Design review: a nanobody against small ribosomal subunit protein bS6

The site on the target centers on an arginine that sits on a β-strand among hydrophobic neighbors, so a binder has to satisfy a positive charge and a greasy surface at once. The target is the small ribosomal subunit protein bS6 from Eubacteriales, and the binder is a nanobody. Nothing described here was made or tested in a laboratory; the structures and the binding effects are all computed predictions.

Target sequence: MANQYQLITVLNPANGEEAVNSLIESIKSKIESGATIDALDNLGTKHLAYEINDQREGLYLKVVYTADSEFPKEIERVLNITDGVLRYLTVRVSE
Starting nanobody sequence: QVQLQESGGGSVQAGGSLRLSCVASGSSDIVLEEDWYRQAPGKQRELVAGIHFNGDKKYGDFVKGRFTISRDNAKNTVYLQMDSLKPEDTAVYYCAAEYLTYSNSFENYWGHGTQVTVSS

The predicted pose of the binder on its target:
Amino acid sequence: MANQYQLITVLNPANGEEAVNSLIESIKSKIESGATIDALDNLGTKHLAYEINDQREGLYLKVVYTADSEFPKEIERVLNITDGVLRYLTVRVSE
Amino acid sequence: QVQLQESGGGSVQAGGSLRLSCVASGSSDIVLEEDWYRQAPGKQRELVAGIHFNGDKKYGDFVKGRFTISRDNAKNTVYLQMDSLKPEDTAVYYCAAEYLTYSNSFENYWGHGTQVTVSS
């Protein structure tokens, strides 16, 4: 039925704190449209080992959510077209 | 507790090839990045290649297309294919990885290294 997932996103901090916070809220709202958020953690800006889209820094956001098995693919599709999202990874929490 | 184990090192003549493997075990934490570094005697450790969790790759400038990093998620193994080896590639090669733990800590782990020796 429903499963728990960990979503890690790397967000572009270059447009400033206010812009990245707005992006975080947008991502939160998109996830809440089809899932229950169990935890949302802003893990802070980290120096990247190599550039992603000419950026050497990324803000790591971790969202733990519960959803039907189809939802992770839908949210990843949305993230692919969301400005400011550099990378993402979804991992199902094992039973 | 993550454990990284390198293998595939050895001696080869210039122009030859080796494939290094790095097997990860011991944790279900999220892998953020996996890298190969090398260190020759009297030199600082330098990045050879890296692979980010989404598959993006990077190489040190000295690689010049001779090495290829890859990952087999089913085996929790990262490979470094080294072709057209030169004596200056002689070094200890280290696997390194960054993990995000369940408790939201960023943790770095290193293997013990494997010797690569390239003779002329």

Residues are numbered sequentially along each chain as shown. The arginine is target Arg87. In the starting model, His52, Phe53, Asn54 and Asp56 of the binder's CDR2 all touched it, Asp56 through a salt bridge. Phe53 also covered Val10, Tyr88 and Leu89 of the target. From CDR1, Ile30 lay on Gln6, Ile8 and Val91, and Leu32 on Tyr60. CDR3 worked a second patch: Glu98 paired with Lys46, Leu100 sat on Ile8 and Leu43, Asn104 hydrogen-bonded to Asp41 and Lys62, and Phe106 covered Leu43, Lys46 and Tyr60. Each variant below was built on the running best at that point.

1. The first variant put glutamine in place of Asn54, arginine in place of Tyr102 and leucine in place of Phe106. Asn54 had hydrogen-bonded to target Arg87, Tyr102 had made a backbone hydrogen bond to Lys62, and Phe106 had covered Leu43, Lys46 and Tyr60. Think of this triple swap as a predicted downgrade to binding; the starting design remained the running best. The model gave no trustworthy pose, so new contacts could not be read. Arginine near Lys62 may have brought unwelcome like charge, but the three swaps cannot be separated.

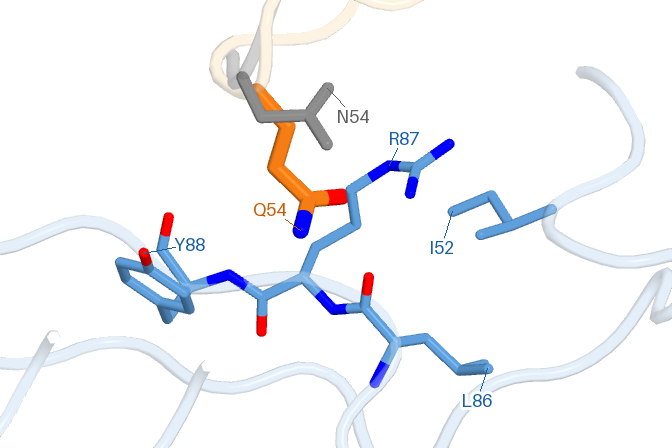
Glutamine in place of Asn54 (orange, old side chain gray), laid onto the earlier pose, with target residues Ile52, Leu86, Arg87 and Tyr88 in blue. These views use one predicted model apiece and draw its polar contacts as dashes; some don't hold up in repeat predictions, and the text doesn't count them.

2. Next came methionine in place of Val31 in CDR1, a residue that had only grazed target Leu89. Methionine at 31 on the binder: predicted binding flat vs. the running best, which was kept. The new side chain found no lasting contact on the target, in line with a position at the rim of the interface.

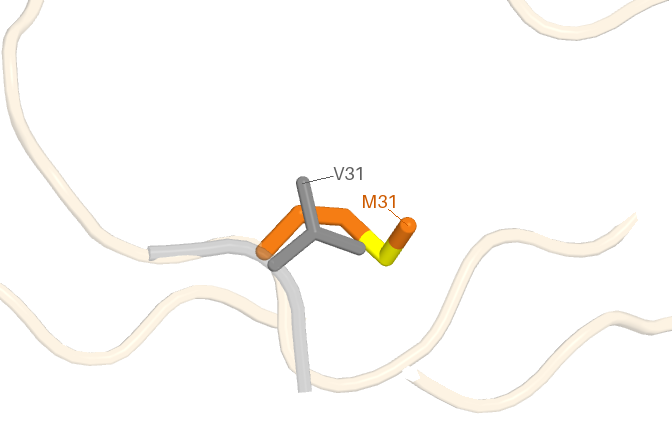
Methionine in place of Val31, with no target residue close enough to be drawn.

3. This variant combined tryptophan in place of Val31, aspartate in place of Phe53 and glutamate in place of Phe106. Val31 had grazed Leu89; Phe53 had covered Val10, Arg87, Tyr88 and Leu89; Phe106 had covered Leu43, Lys46 and Tyr60. Once the triple variant is considered, binding of the nanobody to the target is expected to decrease relative to the running best, which stayed in place. No reliable pose emerged. Two aromatic side chains had given way to acids, which probably suited the hydrophobic parts of the surface poorly, though the share of each swap is unknown.

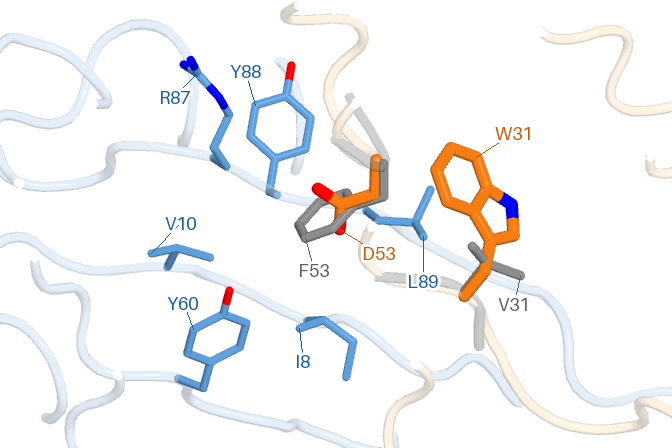
Aspartate in place of Phe53 and tryptophan in place of Val31, laid onto the earlier pose, with target residues Ile8, Val10, Tyr60, Arg87, Tyr88 and Leu89.

4. Here glycine took the place of Lys58, a CDR2 residue that had rested against target Tyr50. Engagement of the target by the glycine variant was predicted to intensify, and it became the running best. Glycine made only slight contact with Tyr50, so the contacts do not explain the gain; they suggest only that the lysine side chain was not needed.

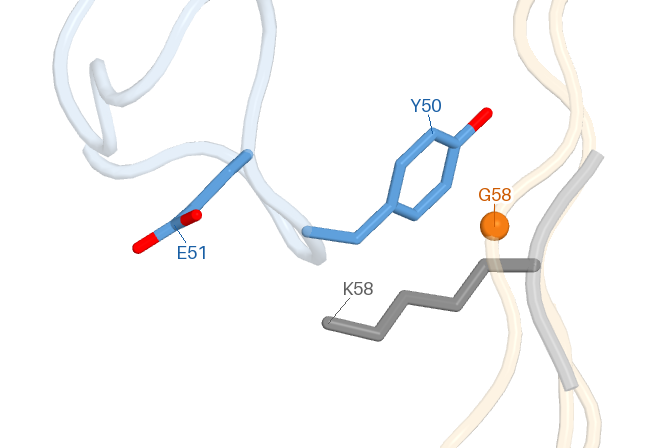
Glycine in place of Lys58, with target residues Tyr50 and Glu51.

5. Three swaps followed: valine in place of Leu32, arginine in place of Gly50 and arginine in place of Asp56. Leu32 had lain on target Tyr60, and Gly50 had made slight contact with Tyr50. Asp56 had made a backbone hydrogen bond to Tyr50 and a salt bridge with Arg87. Think of this combination as a predicted severe downgrade to binding; the glycine-58 design was retained. The interface could not be modelled with confidence. Arginine at 56 would have set positive charge against Arg87, a likely contributor, although the other swaps may have mattered too.

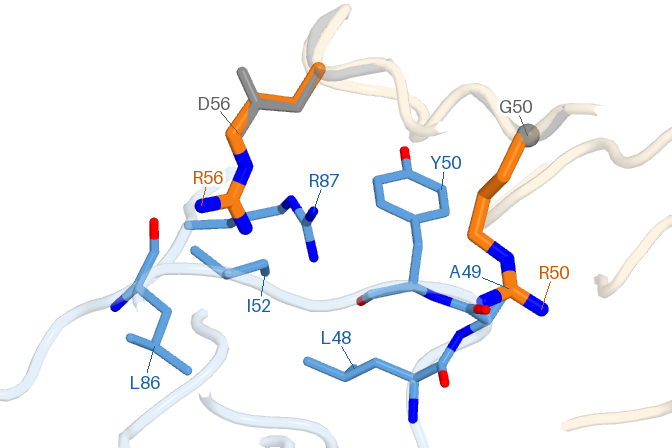
Arginine in place of Asp56 and of Gly50, laid onto the earlier pose, with target residues Leu48, Ala49, Tyr50, Ile52, Leu86 and Arg87.

6. Threonine in place of Lys57 changed a CDR2 residue that had just reached target Tyr50. Threonine at 57 on the binder: predicted binding flat vs. the running best, which did not change. The new residue made the same marginal contact, so little at the interface had altered.

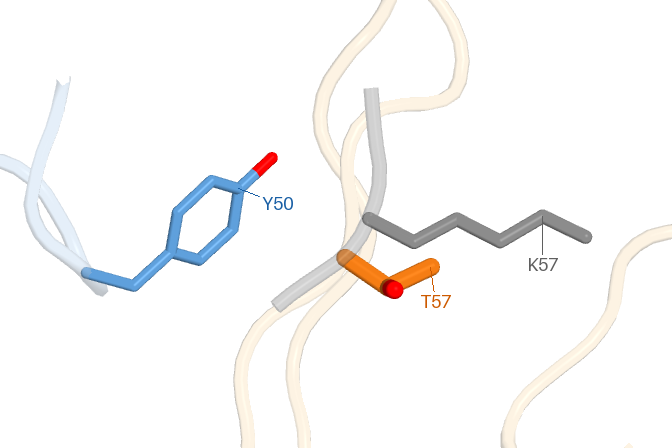
Threonine in place of Lys57, with target residue Tyr50.

7. Position 58 was revisited with serine in place of Gly58, which had made only slight contact with target Tyr50. Once the serine variant is considered, binding of the nanobody to the target is expected to stay level with the running best, so glycine was kept. Serine rested more fully on Tyr50, but the backbone hydrogen bond from Asp56 to Tyr50 was lost; the two changes may have offset each other.

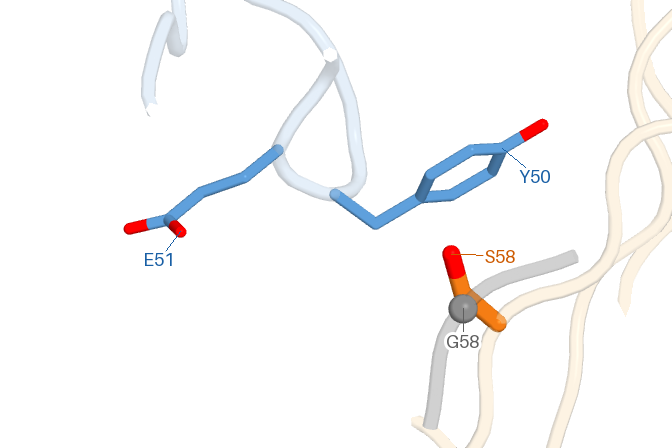
Serine in place of Gly58, with target residues Tyr50 and Glu51.

8. Glycine in place of Asn54 tested a residue that, in the running best, touched target Arg87 without the hydrogen bond seen at the start. Engagement of the target by this variant was predicted to persist unchanged, and Asn54 stayed. Glycine barely met Arg87, while elsewhere Ile30 gained contact with Val91, Glu33 with Tyr50 and Asp56 with Ile52. Those small gains may have made up for the lost side chain.

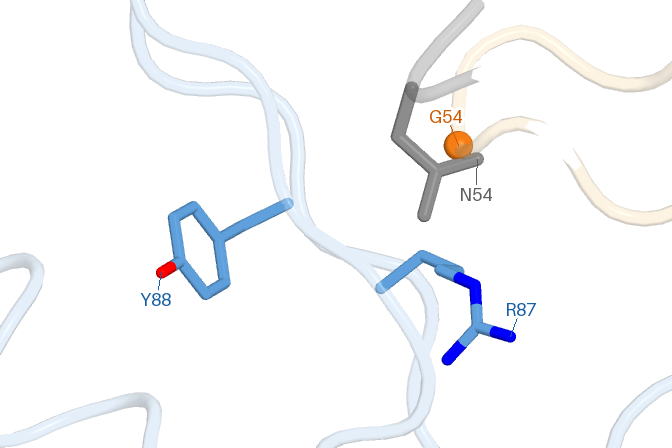
Glycine in place of Asn54, with target residues Arg87 and Tyr88.

9. This variant carried tryptophan in place of Phe53, arginine in place of Glu98 and aspartate in place of Asn104. Phe53 now covered Ile8 as well as Val10, Arg87, Tyr88 and Leu89. Glu98 had been paired with Lys46, and Asn104 had hydrogen-bonded to Asp41 and Lys62. Think of this triple swap as a large predicted downgrade to binding; the running best was unchanged. No dependable pose was obtained. Arginine at 98 would have faced Lys46, and aspartate at 104 would have faced Asp41, so like charges are a plausible cause, with no way to divide the blame.

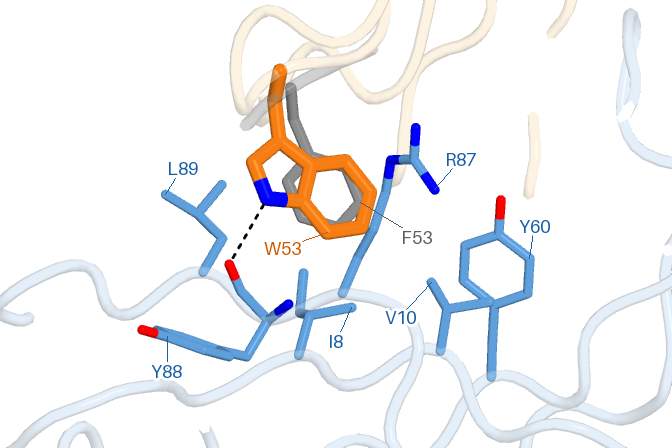
Tryptophan in place of Phe53, with target residues Ile8, Val10, Tyr60, Arg87, Tyr88 and Leu89.

10. Leucine in place of Ile51 altered a CDR2 residue in faint contact with target Tyr50. Leucine at 51 on the binder: predicted binding flat vs. the running best, and isoleucine was retained. The contact remained faint, as might be expected from exchanging two hydrophobic residues of equal size.

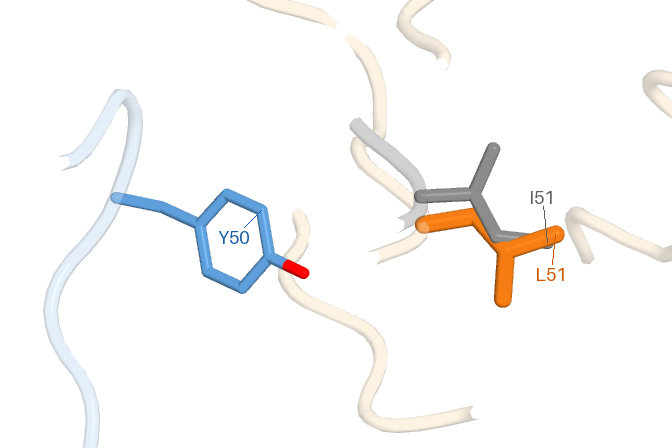
Leucine in place of Ile51, with target residue Tyr50.

11. Phenylalanine in place of Leu100 changed a CDR3 residue lying on target Leu43. Once the phenylalanine variant is considered, binding of the nanobody to the target is expected to decrease greatly relative to the running best, which was kept. The new contacts could not be placed with confidence. The larger aromatic ring may not have fitted where leucine did.

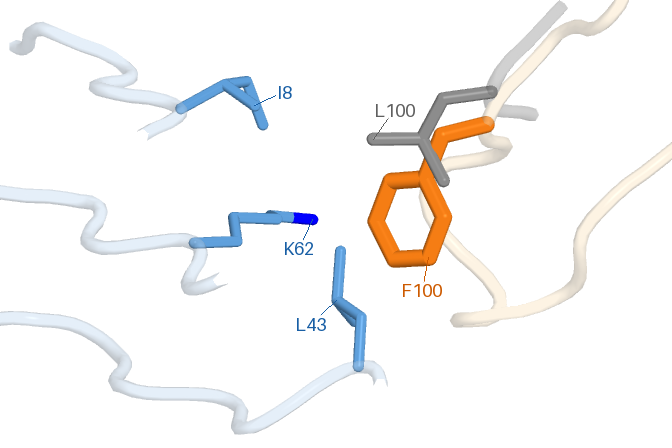
Phenylalanine in place of Leu100, with target residues Ile8, Leu43 and Lys62.

12. Tyrosine in place of Leu32, tyrosine in place of Asp56 and isoleucine in place of Leu100 were tried together. Leu32 had touched target Tyr60, Asp56 had bonded to Tyr50 and Arg87, and Leu100 had lain on Leu43. Engagement of the target by this variant was predicted to wane severely, and the running best held. Its pose was too uncertain to interpret. Tyrosine at 56 removed the negative charge facing Arg87, a probable cost, but the swaps were not isolated.

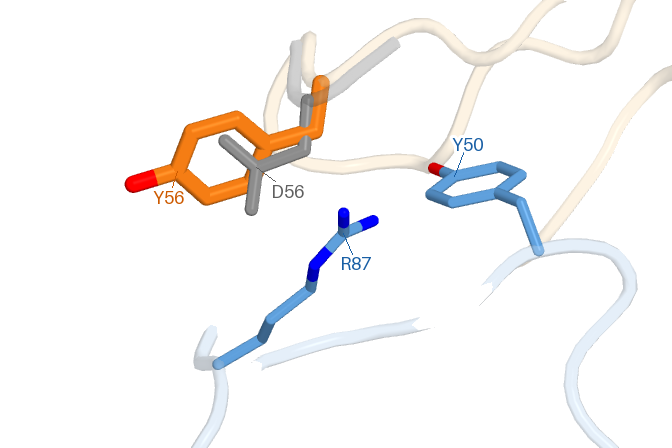
Tyrosine in place of Asp56, with target residues Tyr50 and Arg87.

13. Asparagine in place of Phe106 was tried alone, at the CDR3 residue covering Leu43, Lys46 and Tyr60 of the target. Think of this swap as a large predicted downgrade to binding; phenylalanine stayed. The model settled on no credible arrangement. A small polar side chain probably could not replace the aromatic surface.

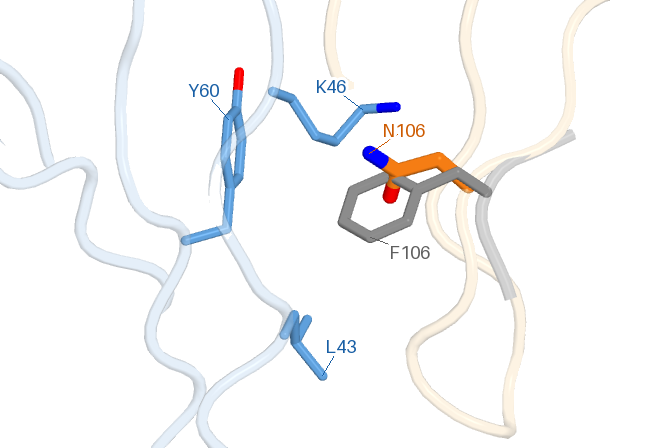
Asparagine in place of Phe106, laid onto the earlier pose, with target residues Leu43, Lys46 and Tyr60.

14. Three neighbors in CDR2 changed together: phenylalanine in place of His52, methionine in place of Phe53 and glycine in place of Asn54. His52 had hydrogen-bonded to target Arg87 and, through its backbone, to Tyr50. Phe53 had covered Ile8, Val10, Arg87, Tyr88 and Leu89, and Asn54 had touched Arg87. This trio on the binder: predicted binding far up vs. the running best, which it replaced. Phe52 now covered Val10, Arg87, Tyr88 and Leu89, while Met53 kept only Leu89. Glu33 gained a salt bridge with Arg87 as Asp56 lost its own; Leu32 moved from Tyr60 to Ile8, and Leu47 reached Ala49. The hydrophobic cover supplied by Phe52 is a likely factor, but the gain belongs to the trio.

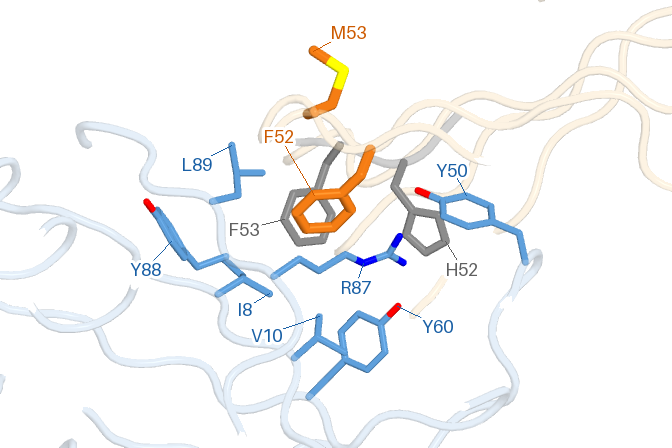
Phenylalanine in place of His52 and methionine in place of Phe53, with target residues Ile8, Val10, Tyr50, Tyr60, Arg87, Tyr88 and Leu89.

15. Leucine in place of Val31 returned to the CDR1 residue that grazed target Leu89. Once the leucine variant is considered, binding of the nanobody to the target is expected to increase relative to the running best, and it was carried forward. Leu31 still only grazed Leu89, and Asp56 gained contact with Tyr50. That modest change does not clearly explain the result.

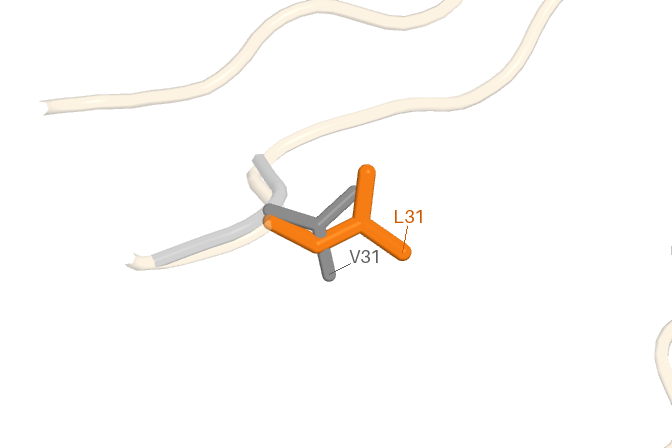
Leucine in place of Val31, with no target residue close enough to be drawn.

16. Arginine in place of Phe106 again changed the residue covering Leu43, Lys46 and Tyr60 of the target. Engagement of the target by the arginine variant was predicted to wane severely, so phenylalanine remained. Arginine still touched Lys46 and Tyr60 but lost Leu43, and the Glu33 salt bridge with Arg87 disappeared. Placing a positive charge close to Lys46 was probably unfavorable.

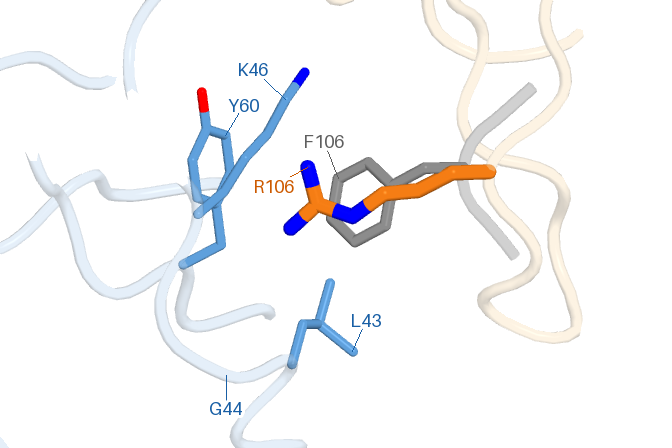
Arginine in place of Phe106, with target residues Leu43, Gly44, Lys46 and Tyr60.

The overall best was therefore the design from variant 15, carrying Leu31, Phe52, Met53, Gly54 and Gly58. It was predicted to bind far better than the starting design.

Final nanobody sequence: QVQLQESGGGSVQAGGSLRLSCVASGSSDILLEEDWYRQAPGKQRELVAGIFMGGDKGYGDFVKGRFTISRDNAKNTVYLQMDSLKPEDTAVYYCAAEYLTYSNSFENYWGHGTQVTVSS

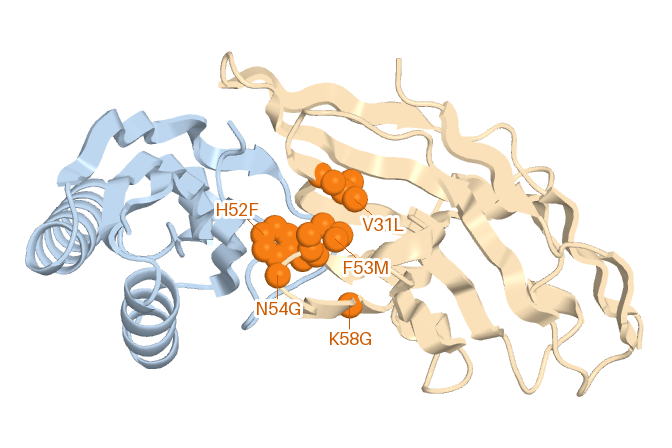
The whole final complex, with the target in pale blue, the binder in pale orange and the side chains that differ from the start as orange spheres.

What this target wants from a binder, as far as the predictions go, is hydrophobic cover flanked by well-placed charge. Around Arg87, Tyr88 and Leu89, they favor phenylalanine at 52 with methionine at 53 and glycine at 54. Glycine at 54 alone was neutral in an earlier background, so the trio is best kept together. They also favor keeping acids at 33 and 56: in the final model Glu33 pairs with Arg87 and Asp56 bonds to Tyr50. Position 33 was never varied, and 56 changed only alongside others.

On the CDR3 side, the predictions favor phenylalanine at 106, where asparagine and arginine each failed alone, and leucine at 100, where phenylalanine did. Glu98 opposite Lys46 and Asn104 between Asp41 and Lys62 look worth keeping, though they were changed only in company. A small residue at 58 is favored over lysine, and leucine at 31 over valine, for reasons the contacts leave open. The main things to avoid are positive charge beside Lys46 or Arg87 and polar replacements for the aromatic at 106.